Target: YraN family protein from Marinomonas (possibly one domain of it): MQRKQAQTNDLPLKKTIGNQAEKLAKLFLENENLTFIENNFLCQFGEIDLIFTDSNSIIFVEVRYRSSKSRGSAAESITLSKQRKVSKSAQYWLKKQQLELSPIRFDAILFDGEVSINNLNWIKAIF
Starting antibody Fv, heavy chain then light chain: VH: EVQLQESGAELMKPGASVKISCKATGYKYPSNFSEWIKQRPGHSLEWIGEIISGINIRYYNEKVKGKVTFTADASSNTAYMQLSSLTSEDSAVYYCAREEGDDDYWGQGTTLTVSS VL: DIELTQSPATLSVTPGDSVSLSCRASQSVSNDLHWYQQKSHESPRLLIKYASESLSGIPSRFSGSGSGTDFTLSINSVETEDFGVYFCQQDNSDYATFGGGTKLDIK

This is the structural model for those sequences.
Amino acid sequence: MQRKQAQTNDLPLKKTIGNQAEKLAKLFLENENLTFIENNFLCQFGEIDLIFTDSNSIIFVEVRYRSSKSRGSAAESITLSKQRKVSKSAQYWLKKQQLELSPIRFDAILFDGEVSINNLNWIKAIF
Amino acid sequence: EVQLQESGAELMKPGASVKISCKATGYKYPSNFSEWIKQRPGHSLEWIGEIISGINIRYYNEKVKGKVTFTADASSNTAYMQLSSLTSEDSAVYYCAREEGDDDYWGQGTTLTVSS
Amino acid sequence: DIELTQSPATLSVTPGDSVSLSCRASQSVSNDLHWYQQKSHESPRLLIKYASESLSGIPSRFSGSGSGTDFTLSINSVETEDFGVYFCQQDNSDYATFGGGTKLDIK
């Protein structure tokens, strides 16, 4: 069950798995020569899991994982509603940073099954 | 105070196009997005979609694909919705809306009547 | 699309009565369920967000509860300005959807 604030009020096991997925995604992207800016940006419109730059663009990253075998793939959990919330949050972040004219990209890091490098799929410009 | 002012009522013929505007005014206008909602007489509300104009992204309800186009003019704080190939099913009140902090802002509604 | 079923369709009450309006989702929407009020000839107004979060400027007699598929809007001691139509709305999937509404009428 996802709560309105995923970090503090969620079930402990799902939060622990989610935290592990975000930590691994961050390390992976750093090893791919992206520069970390911040994580878990929360605003009135939603949350952005990870924010990076590649020297040209600001890259907003959504981290998803499949929580059980009976669910669909991790990609199916990124609904249009979620995309809209992430997009509004990104616009808000850019305004706060005075980076409104910066090129941007939305990426996803998806884990299908166990949270591990072997199950990690990086999708650039997913929307 | 923040206010959303929509363009006036429209009477249109089938097959025509119409462009509805939504101008935001008020002190400190911090967000650049507009949602659009349709309400036919005696019916519930129907979400049409949203423009997030600061990053130039648009989301449309699949049911309106090809019928609706969102644009915006940042210098005038005005969002636009164009409806094309009008039919009688497009006759409705159209609202623009946005969320700002804990507040919810709606335009007054634009009544569109499509008749032969 | 997630279907929201509101009941009853119409509720006739005397000012001072307390009422509960039901919204049932066809699948879980977690807590991503919101309530709007629309008075005659007016734009909708947000009353409750995220199932139970109160809003500044909304009278405390309005409260929301529920999660998953079953949600309730409660109005404690209805006032004459409360008559109108109440809609629930979800935004937990690909498209936001609204319920059909409950009309709150004076008896």
């Amino acid at each position: 069950m996802q709560r309105k604030q995923a970090q503090t009020n969620d079930l402990p096991l799902k939060k622990t798995i989610g935290n592990q997925a975000e930590k691994l995604a961050k390390l992976f992207l750093e090893n791919e020569n992206l520069t970390f800016i911040e994580n878990n940006f929360l605003c009135q419109f939603g949350e952005i899991d990870l924010i990076f730059t590649d020297s040209n663009s600001i890259i907003f990253v959504e981290v998803r994982y499949r929580s059980s075998k009976s669910r669909g793939s991790a990609a199916e959990s990124i609904t249009l509603s979620k995309q809209r919330k992430v997009s509004k949050s990104a616009q808000y972040w850019l305004k706060k940073q005075q980076l409104e004219l910066s090129p941007i990209r939305f990426d996803a890091i998806l884990f299908d099954g166990e949270v591990s490098i072997n199950n990690l799929n990086w999708i650039k410009a997913i929307f | 105070e923040v206010q959303l002012q929509e363009s006036g009522a429209e009477l249109m013929k089938p097959g025509a196009s119409v462009k509805i505007s939504c101008k935001a005014t008020g002190y400190k206008y911090p967000s650049n997005f507009s949602e659009w909602i349709k309400q036919r007489p005696g019916h519930s509300l129907e979400w049409i979609g949203e423009i997030i104009s600061g990053i130039n992204i648009r989301y449309y309800n699949e049911k309106v694909k090809g019928k609706v186009t969102f644009t915006a003019d940042a210098s005038s704080n005005t969002a636009y919705m164009q409806l094309s190939s009008l039919t009688s099913e497009d006759s409705a009140v159209y609202y623009c809306a946005r969320e700002e902090g804990d507040d919810d802002y709606w335009g007054q509604g634009t009544t569109l009547t499509v008749s032969s | 699309d997630i279907e929201l079923t509101q009941s009853p369709a119409t509720l006739s009450v005397t000012p001072g009565d307390s009422v509960s309006l039901s919204c049932r989702a066809s699948q879980s929407v977690s807590n991503d369920l919101h309530w709007y009020q629309q008075k005659s000839h007016e734009s909708p107004r947000l009353l409750i967000k995220y199932a139970s979060e109160s809003l500044s400027g909304i009278p405390s007699r309005f409260s929301g509860s529920g999660s998953g598929t079953d949600f309730t809007l409660s109005i404690n001691s209805v006032e004459t300005e409360d008559f109108g139509v109440y809609f629930c709305q979800q935004d937990n999937s690909d498209y936001a959807t609204f319920g059909g509404g409950t009309k709150l009428d004076i008896k």

Every structure and every effect described here was computed by a model, and none has been tested at the bench.

### Asparagine at L:32

The first variant put asparagine in place of L:Asp32, in CDR-L1. It scored level with the parent, the starting design, which was kept. (H: and L: mark the antibody's heavy and light chains, each numbered sequentially; residues without a prefix are the target's.)

L:Asp32 had formed a salt bridge with Lys85. The uncharged asparagine only brushed Ser81 and Lys85, and the backbone hydrogen bond from L:Asp91 to Lys85 disappeared as well. Losing a charge pair with a lysine might be expected to hurt, but the model registered no real cost, which suggests that this salt bridge contributed little to the predicted binding.

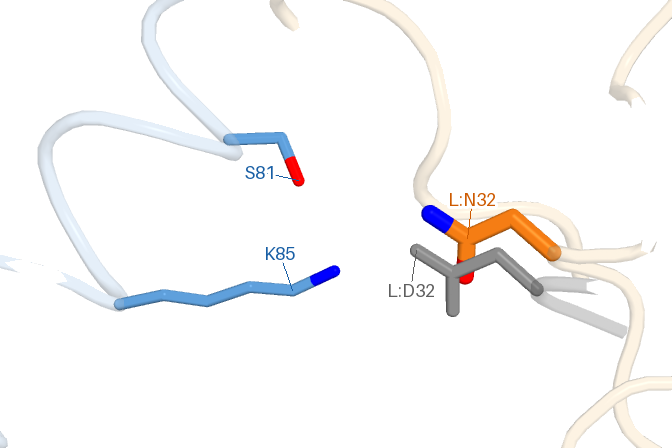
Asparagine in place of L:Asp32, near Ser81 and Lys85, with the old side chain in gray, the new one in orange and the target's residues in blue. Here and below, any dashes link polar atoms that lie close in one sampled model; only those that persist from model to model count as bonds in the text.

### Arginine at H:32 and asparagine at L:94

This variant combined two mutations: arginine in place of H:Asn32, in CDR-H1, and asparagine in place of L:Asp94, in CDR-L3. It was far less likely to bind, by the model, and the parent stayed as it was.

In the parent, the backbone of H:Asn32 hydrogen-bonded to Gln91, while the side chain of L:Asp94 bonded to the backbone of Leu80 and lay against that residue. In the variant, neither new side chain could be placed reliably, so there are no new contacts to interpret. Arginine may have been unwelcome because it brought positive charge to a surface already rich in lysine, but the two mutations were never separated.

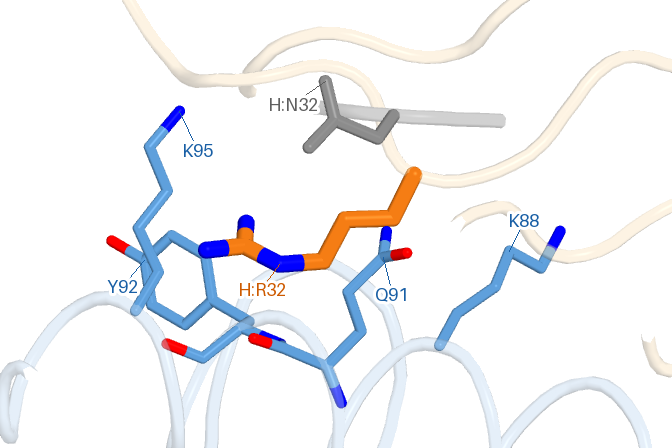
Arginine in place of H:Asn32, with the variant laid onto the earlier design's pose, near Lys88, Gln91, Tyr92 and Lys95.

### Aspartate at H:100

Here aspartate took the place of H:Glu100, in CDR-H3. The variant scored above the parent and became the new parent, so H:Asp100 was carried forward.

The glutamate had merely grazed Gln44, whereas the aspartate hydrogen-bonded to it. The backbone bond from L:Asp91 to Lys85 was lost, evidently without much harm. Both side chains carry the same negative charge, so the difference probably lies in length: the shorter acid seems to suit this spot better.

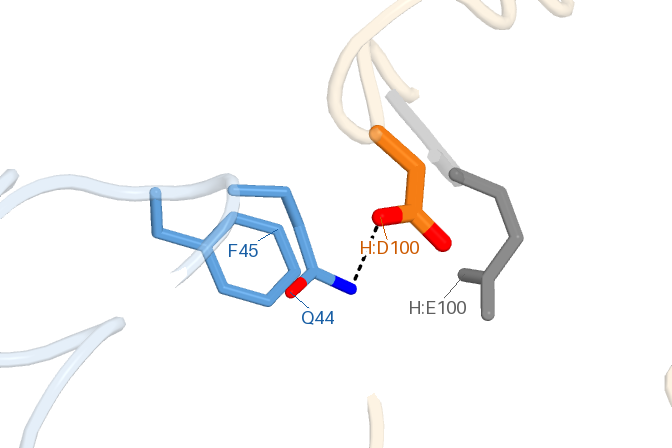
Aspartate in place of H:Glu100, near Gln44 and Phe45.

### Glycine at H:31, leucine at H:59 and glycine at L:93

Three mutations came together: glycine in place of H:Ser31, leucine in place of H:Tyr59 and glycine in place of L:Ser93. The variant was predicted to bind more weakly than the parent, and none of the three was kept.

The clearest change was at H:59, in CDR-H2. The tyrosine had lain against Leu80, Gln83 and Arg84, and its side chain had bonded to Ser87 and to the backbone of Gln83. Leucine kept the contact with Leu80 and Arg84 but, being nonpolar, could make neither hydrogen bond. H:Gly31 gained only a light touch on Gln91 and Lys95, and L:Gly93 lost a backbone-to-backbone bond with Ser81. The loss at H:59 is a plausible cause, though this variant alone could not prove it.

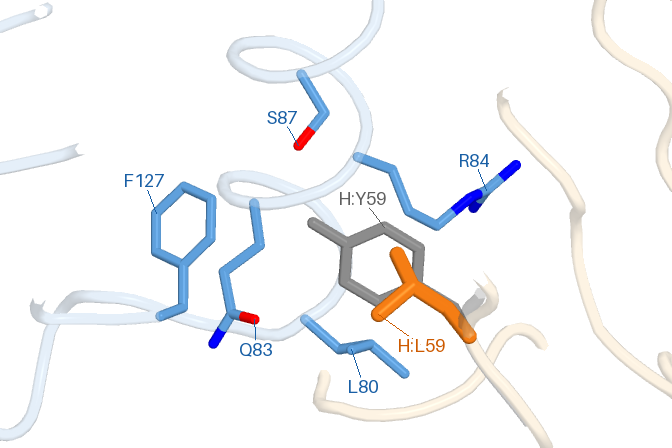
Leucine in place of H:Tyr59, near Leu80, Gln83, Arg84, Ser87 and Phe127.

### Tyrosine at H:31, isoleucine at H:33 and aspartate at L:92

The next variant had tyrosine in place of H:Ser31, isoleucine in place of H:Phe33 and aspartate in place of L:Asn92. It was more likely to bind, by the model, and all three mutations entered the parent.

H:Ser31 had made no lasting contact with the target; the tyrosine lay against Glu100 and Leu101. H:Ile33 covered the same residues as the phenylalanine, Phe45 and Lys88. L:Asp92 formed a salt bridge with Lys85, and its backbone bonded to Ser81, where the asparagine had only skimmed the surface. L:Asp91 also gained a salt bridge with Lys88, while H:Glu50 lost its packing against Arg84 and Lys88. New aromatic contact and an added negative charge facing a lysine both make sense here, but the gain belongs to the set, not to any one member.

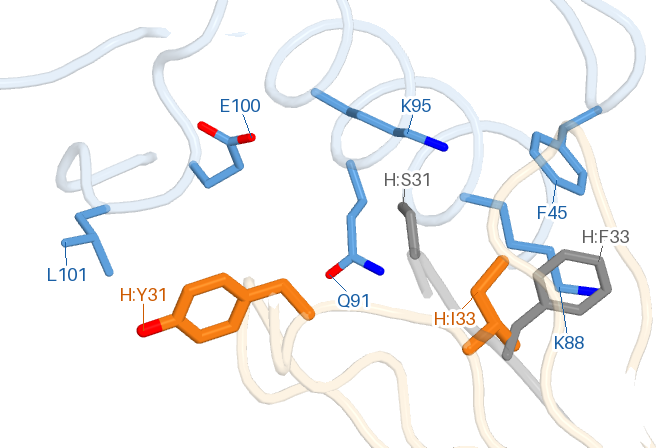
Isoleucine in place of H:Phe33 and tyrosine in place of H:Ser31, near Phe45, Lys88, Gln91, Lys95, Glu100 and Leu101.

### Glutamine at H:50, alanine at H:53 and glycine at L:93

This variant carried glutamine in place of H:Glu50, alanine in place of H:Ser53 and, again, glycine in place of L:Ser93. It scored far below the parent, which was retained.

H:Glu50, in CDR-H2, had formed salt bridges with both Arg84 and Lys88. The neutral glutamine still hydrogen-bonded to Arg84 but no longer engaged Lys88. H:Ala53 lost a faint contact with Gln91, and L:Gly93 kept the backbone bond to Arg84 that the serine had made. Around them, H:Tyr31 turned from Glu100 and Leu101 toward Ser87 and Gln91. Loss of negative charge between two basic residues is the likeliest reason for the drop, though it was not isolated.

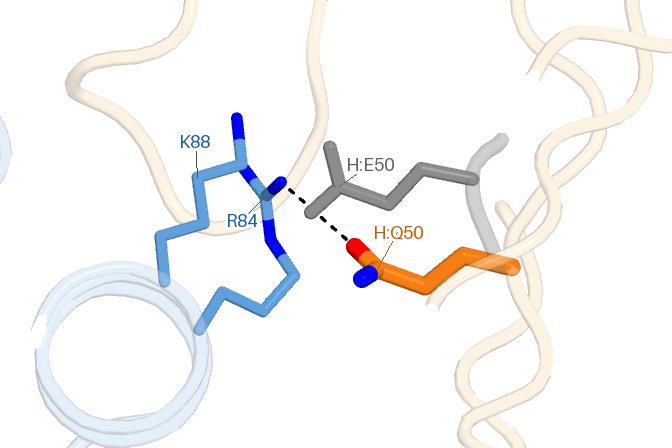
Glutamine in place of H:Glu50, near Arg84 and Lys88.

### Glutamate at H:102

Glutamate replaced H:Asp102, in CDR-H3. The outcome was essentially unchanged, and the parent kept its aspartate.

H:Asp102 had bonded to Tyr92 and formed a salt bridge with Lys95. The longer glutamate gave up both and just touched Gln44. That so visible a loss cost nothing appreciable suggests that these contacts added little to the predicted binding.

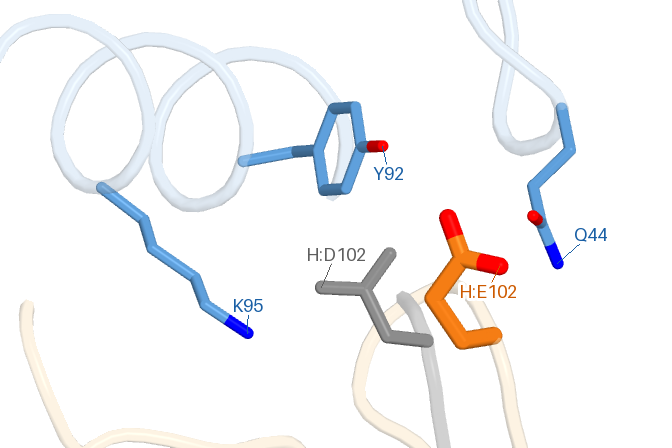
Glutamate in place of H:Asp102, near Gln44, Tyr92 and Lys95.

### Leucine at H:52 and glycine at L:93

Two mutations were paired: leucine in place of H:Ile52, in CDR-H2, and glycine in place of L:Ser93. This variant was predicted to bind more tightly than the parent, and both mutations were carried forward.

The listed contacts do not explain the gain. Leucine lay against Ser87, Lys88 and Gln91 just as isoleucine had, and the backbone at L:93 still bonded to Arg84. The result does show that glycine at L:93 can sit in an improved design, so it need not have been at fault in the earlier sets that contained it.

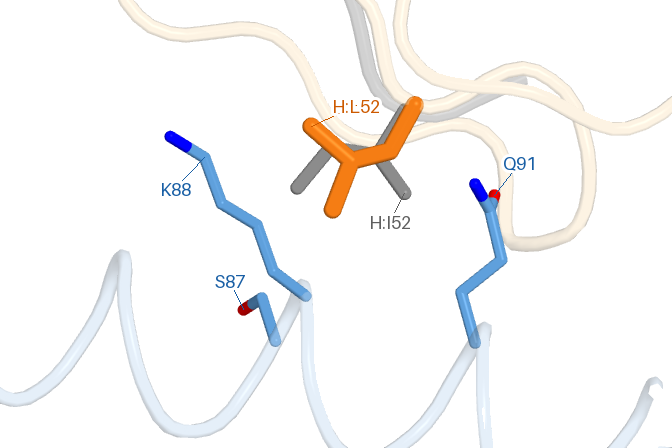
Leucine in place of H:Ile52, near Ser87, Lys88 and Gln91.

### Isoleucine at H:99 and glutamate at H:100

In CDR-H3, isoleucine took the place of H:Glu99 and glutamate took the place of H:Asp100. The pair scored about even with the parent and was not adopted.

In the parent, H:Glu99 lay against Phe45 and H:Asp100 formed a salt bridge with Lys95. In the variant, H:Ile99 made no lasting contact, and H:Glu100 moved onto Phe45 instead, giving up the salt bridge. One residue may simply have covered for the other. With both changed, the earlier preference for aspartate at H:100 was neither confirmed nor overturned.

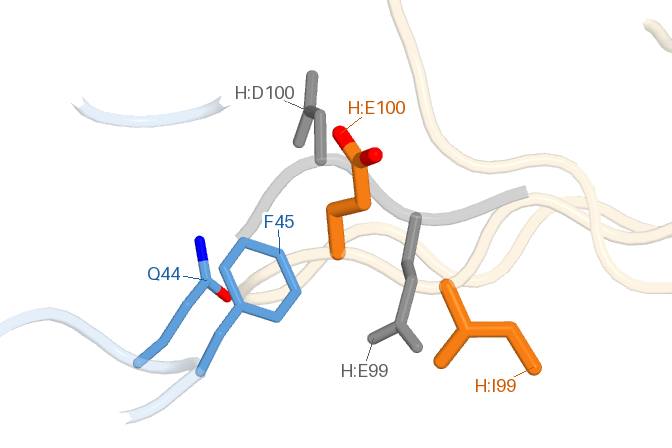
Glutamate in place of H:Asp100 and isoleucine in place of H:Glu99, with the old binder laid onto the new pose, near Gln44 and Phe45.

### Leucine at H:59

Leucine in place of H:Tyr59 was now tried by itself. The variant was much less likely to bind, by the model, and the tyrosine stayed.

The tyrosine had lain against Leu80, Arg84 and Ser87 while bonding to Ser87 and to the backbone of Gln83. Leucine retained only the contact with Arg84. Some new contacts appeared in CDR-H1, including a backbone bond from H:Ile33 to Gln91, but they did not compensate. With no other mutation present, the predicted loss can be assigned to this residue, probably because leucine lacks the polar group that tyrosine used.

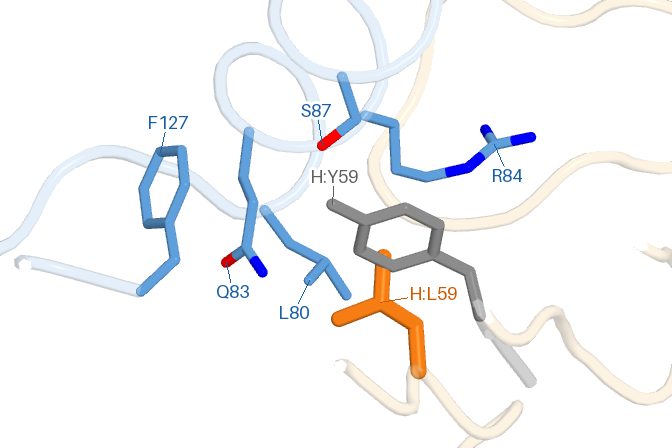
Leucine in place of H:Tyr59, near Leu80, Gln83, Arg84, Ser87 and Phe127.

### Glycine at H:102

Glycine replaced H:Asp102, removing the side chain altogether. Again the score hardly moved, and the parent was unchanged.

The bond to Tyr92 and the salt bridge with Lys95 both vanished, as they had with glutamate, and a backbone bond from H:Ser53 to Gln91 went too. Two very different replacements therefore gave the same answer: the model placed little weight on the side chain at H:102.

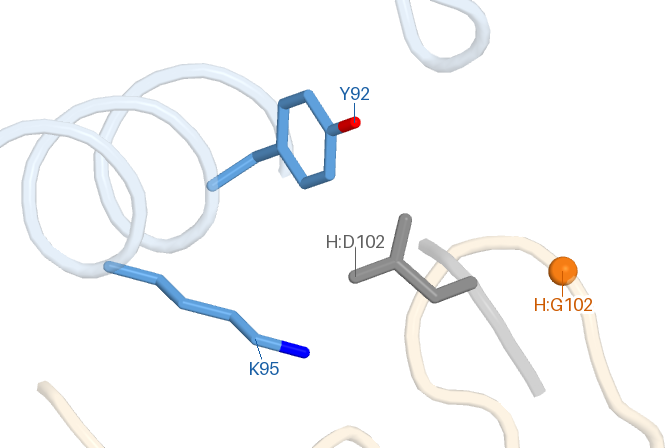
Glycine in place of H:Asp102, near Tyr92 and Lys95.

### Arginine at H:29 and asparagine at H:55

This variant combined arginine in place of H:Tyr29, in CDR-H1, with asparagine in place of H:Ile55, in CDR-H2. It scored below the parent, and neither mutation was kept.

H:Arg29 made respectable contacts, including a salt bridge with Glu100 and a bond to the backbone of Gln98, though it left Lys95. H:Ile55 had lain against Ser87, Gln91, Ile104 and Phe106, with its backbone bonded to Gln91; asparagine kept only Ile104. A polar side chain probably suits this greasy patch poorly, which makes H:55 the likelier source of the loss, but the pair was not split.

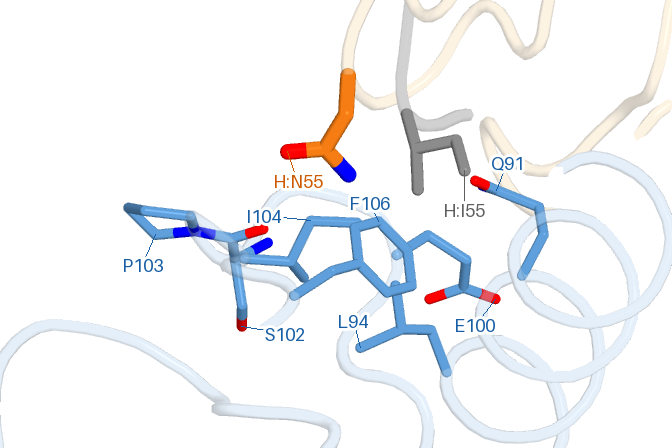
Asparagine in place of H:Ile55, near Gln91, Leu94, Glu100, Ser102, Pro103, Ile104 and Phe106.

### Threonine at H:99, phenylalanine at H:101 and serine at L:95

Three mutations were made: threonine in place of H:Glu99, phenylalanine in place of H:Gly101 and serine in place of L:Tyr95. Together they left the prediction about where it was, and the parent stood.

H:Phe101 added contact with Gln44, Phe45 and Tyr92 while keeping the backbone bond to Gln44. Against that, H:Thr99 lost its hold on Phe45, and L:Ser95 lost the tyrosine's contact with Leu80. Gains and losses may have cancelled out, but the set cannot show it.

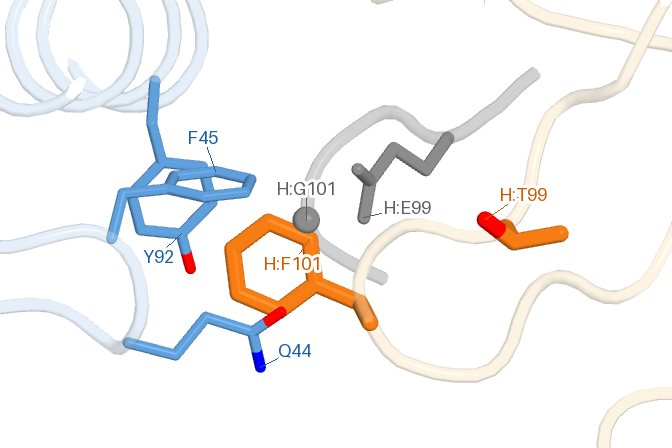
Phenylalanine in place of H:Gly101 and threonine in place of H:Glu99, near Gln44, Phe45 and Tyr92.

### Glutamine at H:59

Glutamine took the place of H:Tyr59. The variant was predicted to bind far more weakly than the parent, which kept its tyrosine.

Glutamine still lay against Leu80, Gln83 and Arg84, but the bonds to Ser87 and to the backbone of Gln83 were gone, and the whole pose shifted. Leucine is nonpolar and glutamine is polar but not aromatic; neither matched tyrosine, which offers both an aromatic ring and a hydroxyl.

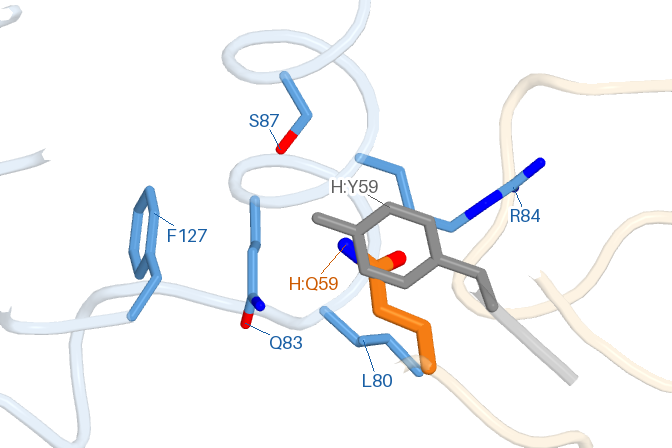
Glutamine in place of H:Tyr59, near Leu80, Gln83, Arg84, Ser87 and Phe127.

### The best design

The best design was the parent that emerged from the leucine H:52 and glycine L:93 variant. It differs from the start by H:Tyr31, H:Ile33, H:Leu52, H:Asp100, L:Asp92 and L:Gly93, and by the model it is far more likely to bind than the starting design.

Final antibody Fv, heavy chain then light chain: VH: EVQLQESGAELMKPGASVKISCKATGYKYPYNISEWIKQRPGHSLEWIGEILSGINIRYYNEKVKGKVTFTADASSNTAYMQLSSLTSEDSAVYYCAREDGDDDYWGQGTTLTVSS VL: DIELTQSPATLSVTPGDSVSLSCRASQSVSNDLHWYQQKSHESPRLLIKYASESLSGIPSRFSGSGSGTDFTLSINSVETEDFGVYFCQQDDGDYATFGGGTKLDIK

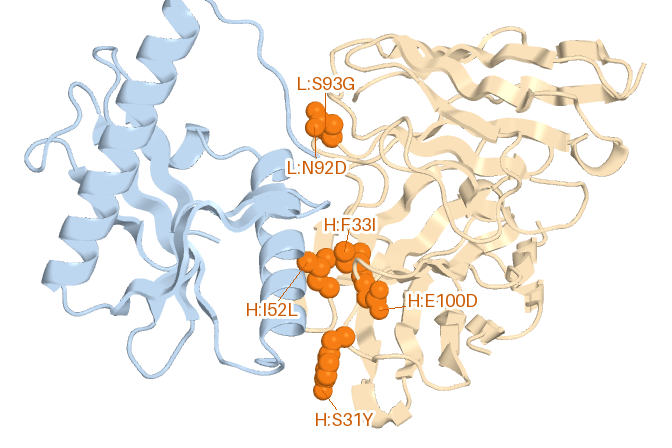
The whole final complex, with the target in pale blue, the binder in pale orange and the side chains that differ from the start as orange spheres.

### What this target wants from a binder

The predictions favor, above all, a tyrosine at H:59, where it can lie against Leu80 and Arg84 and bond to Ser87 and the backbone of Gln83. Leucine and glutamine both failed there when tried alone, so this is the firmest lesson.

The target's helices present a basic surface, with Arg84, Lys85, Lys88 and Lys95, and the predictions generally favor acids facing it. Glutamate at H:50 looks important, and aspartate at L:92 belonged to an improved set. Not every acid matters equally: the charges at L:32 and H:102 could be removed at little predicted cost. Arginine at H:32 is best avoided, though it was tested only alongside a second mutation.

Near Ile104 and Phe106, a greasy side chain such as isoleucine at H:55 appears preferable to a polar one, again with the doubt of a paired test. Leucine at H:52 and tyrosine at H:31 are reasonable choices, each supported only as part of a set. At H:100, aspartate beat glutamate in the one clean comparison. H:99 tolerated isoleucine and threonine in mixed variants, so it seems a freer position, as does H:102.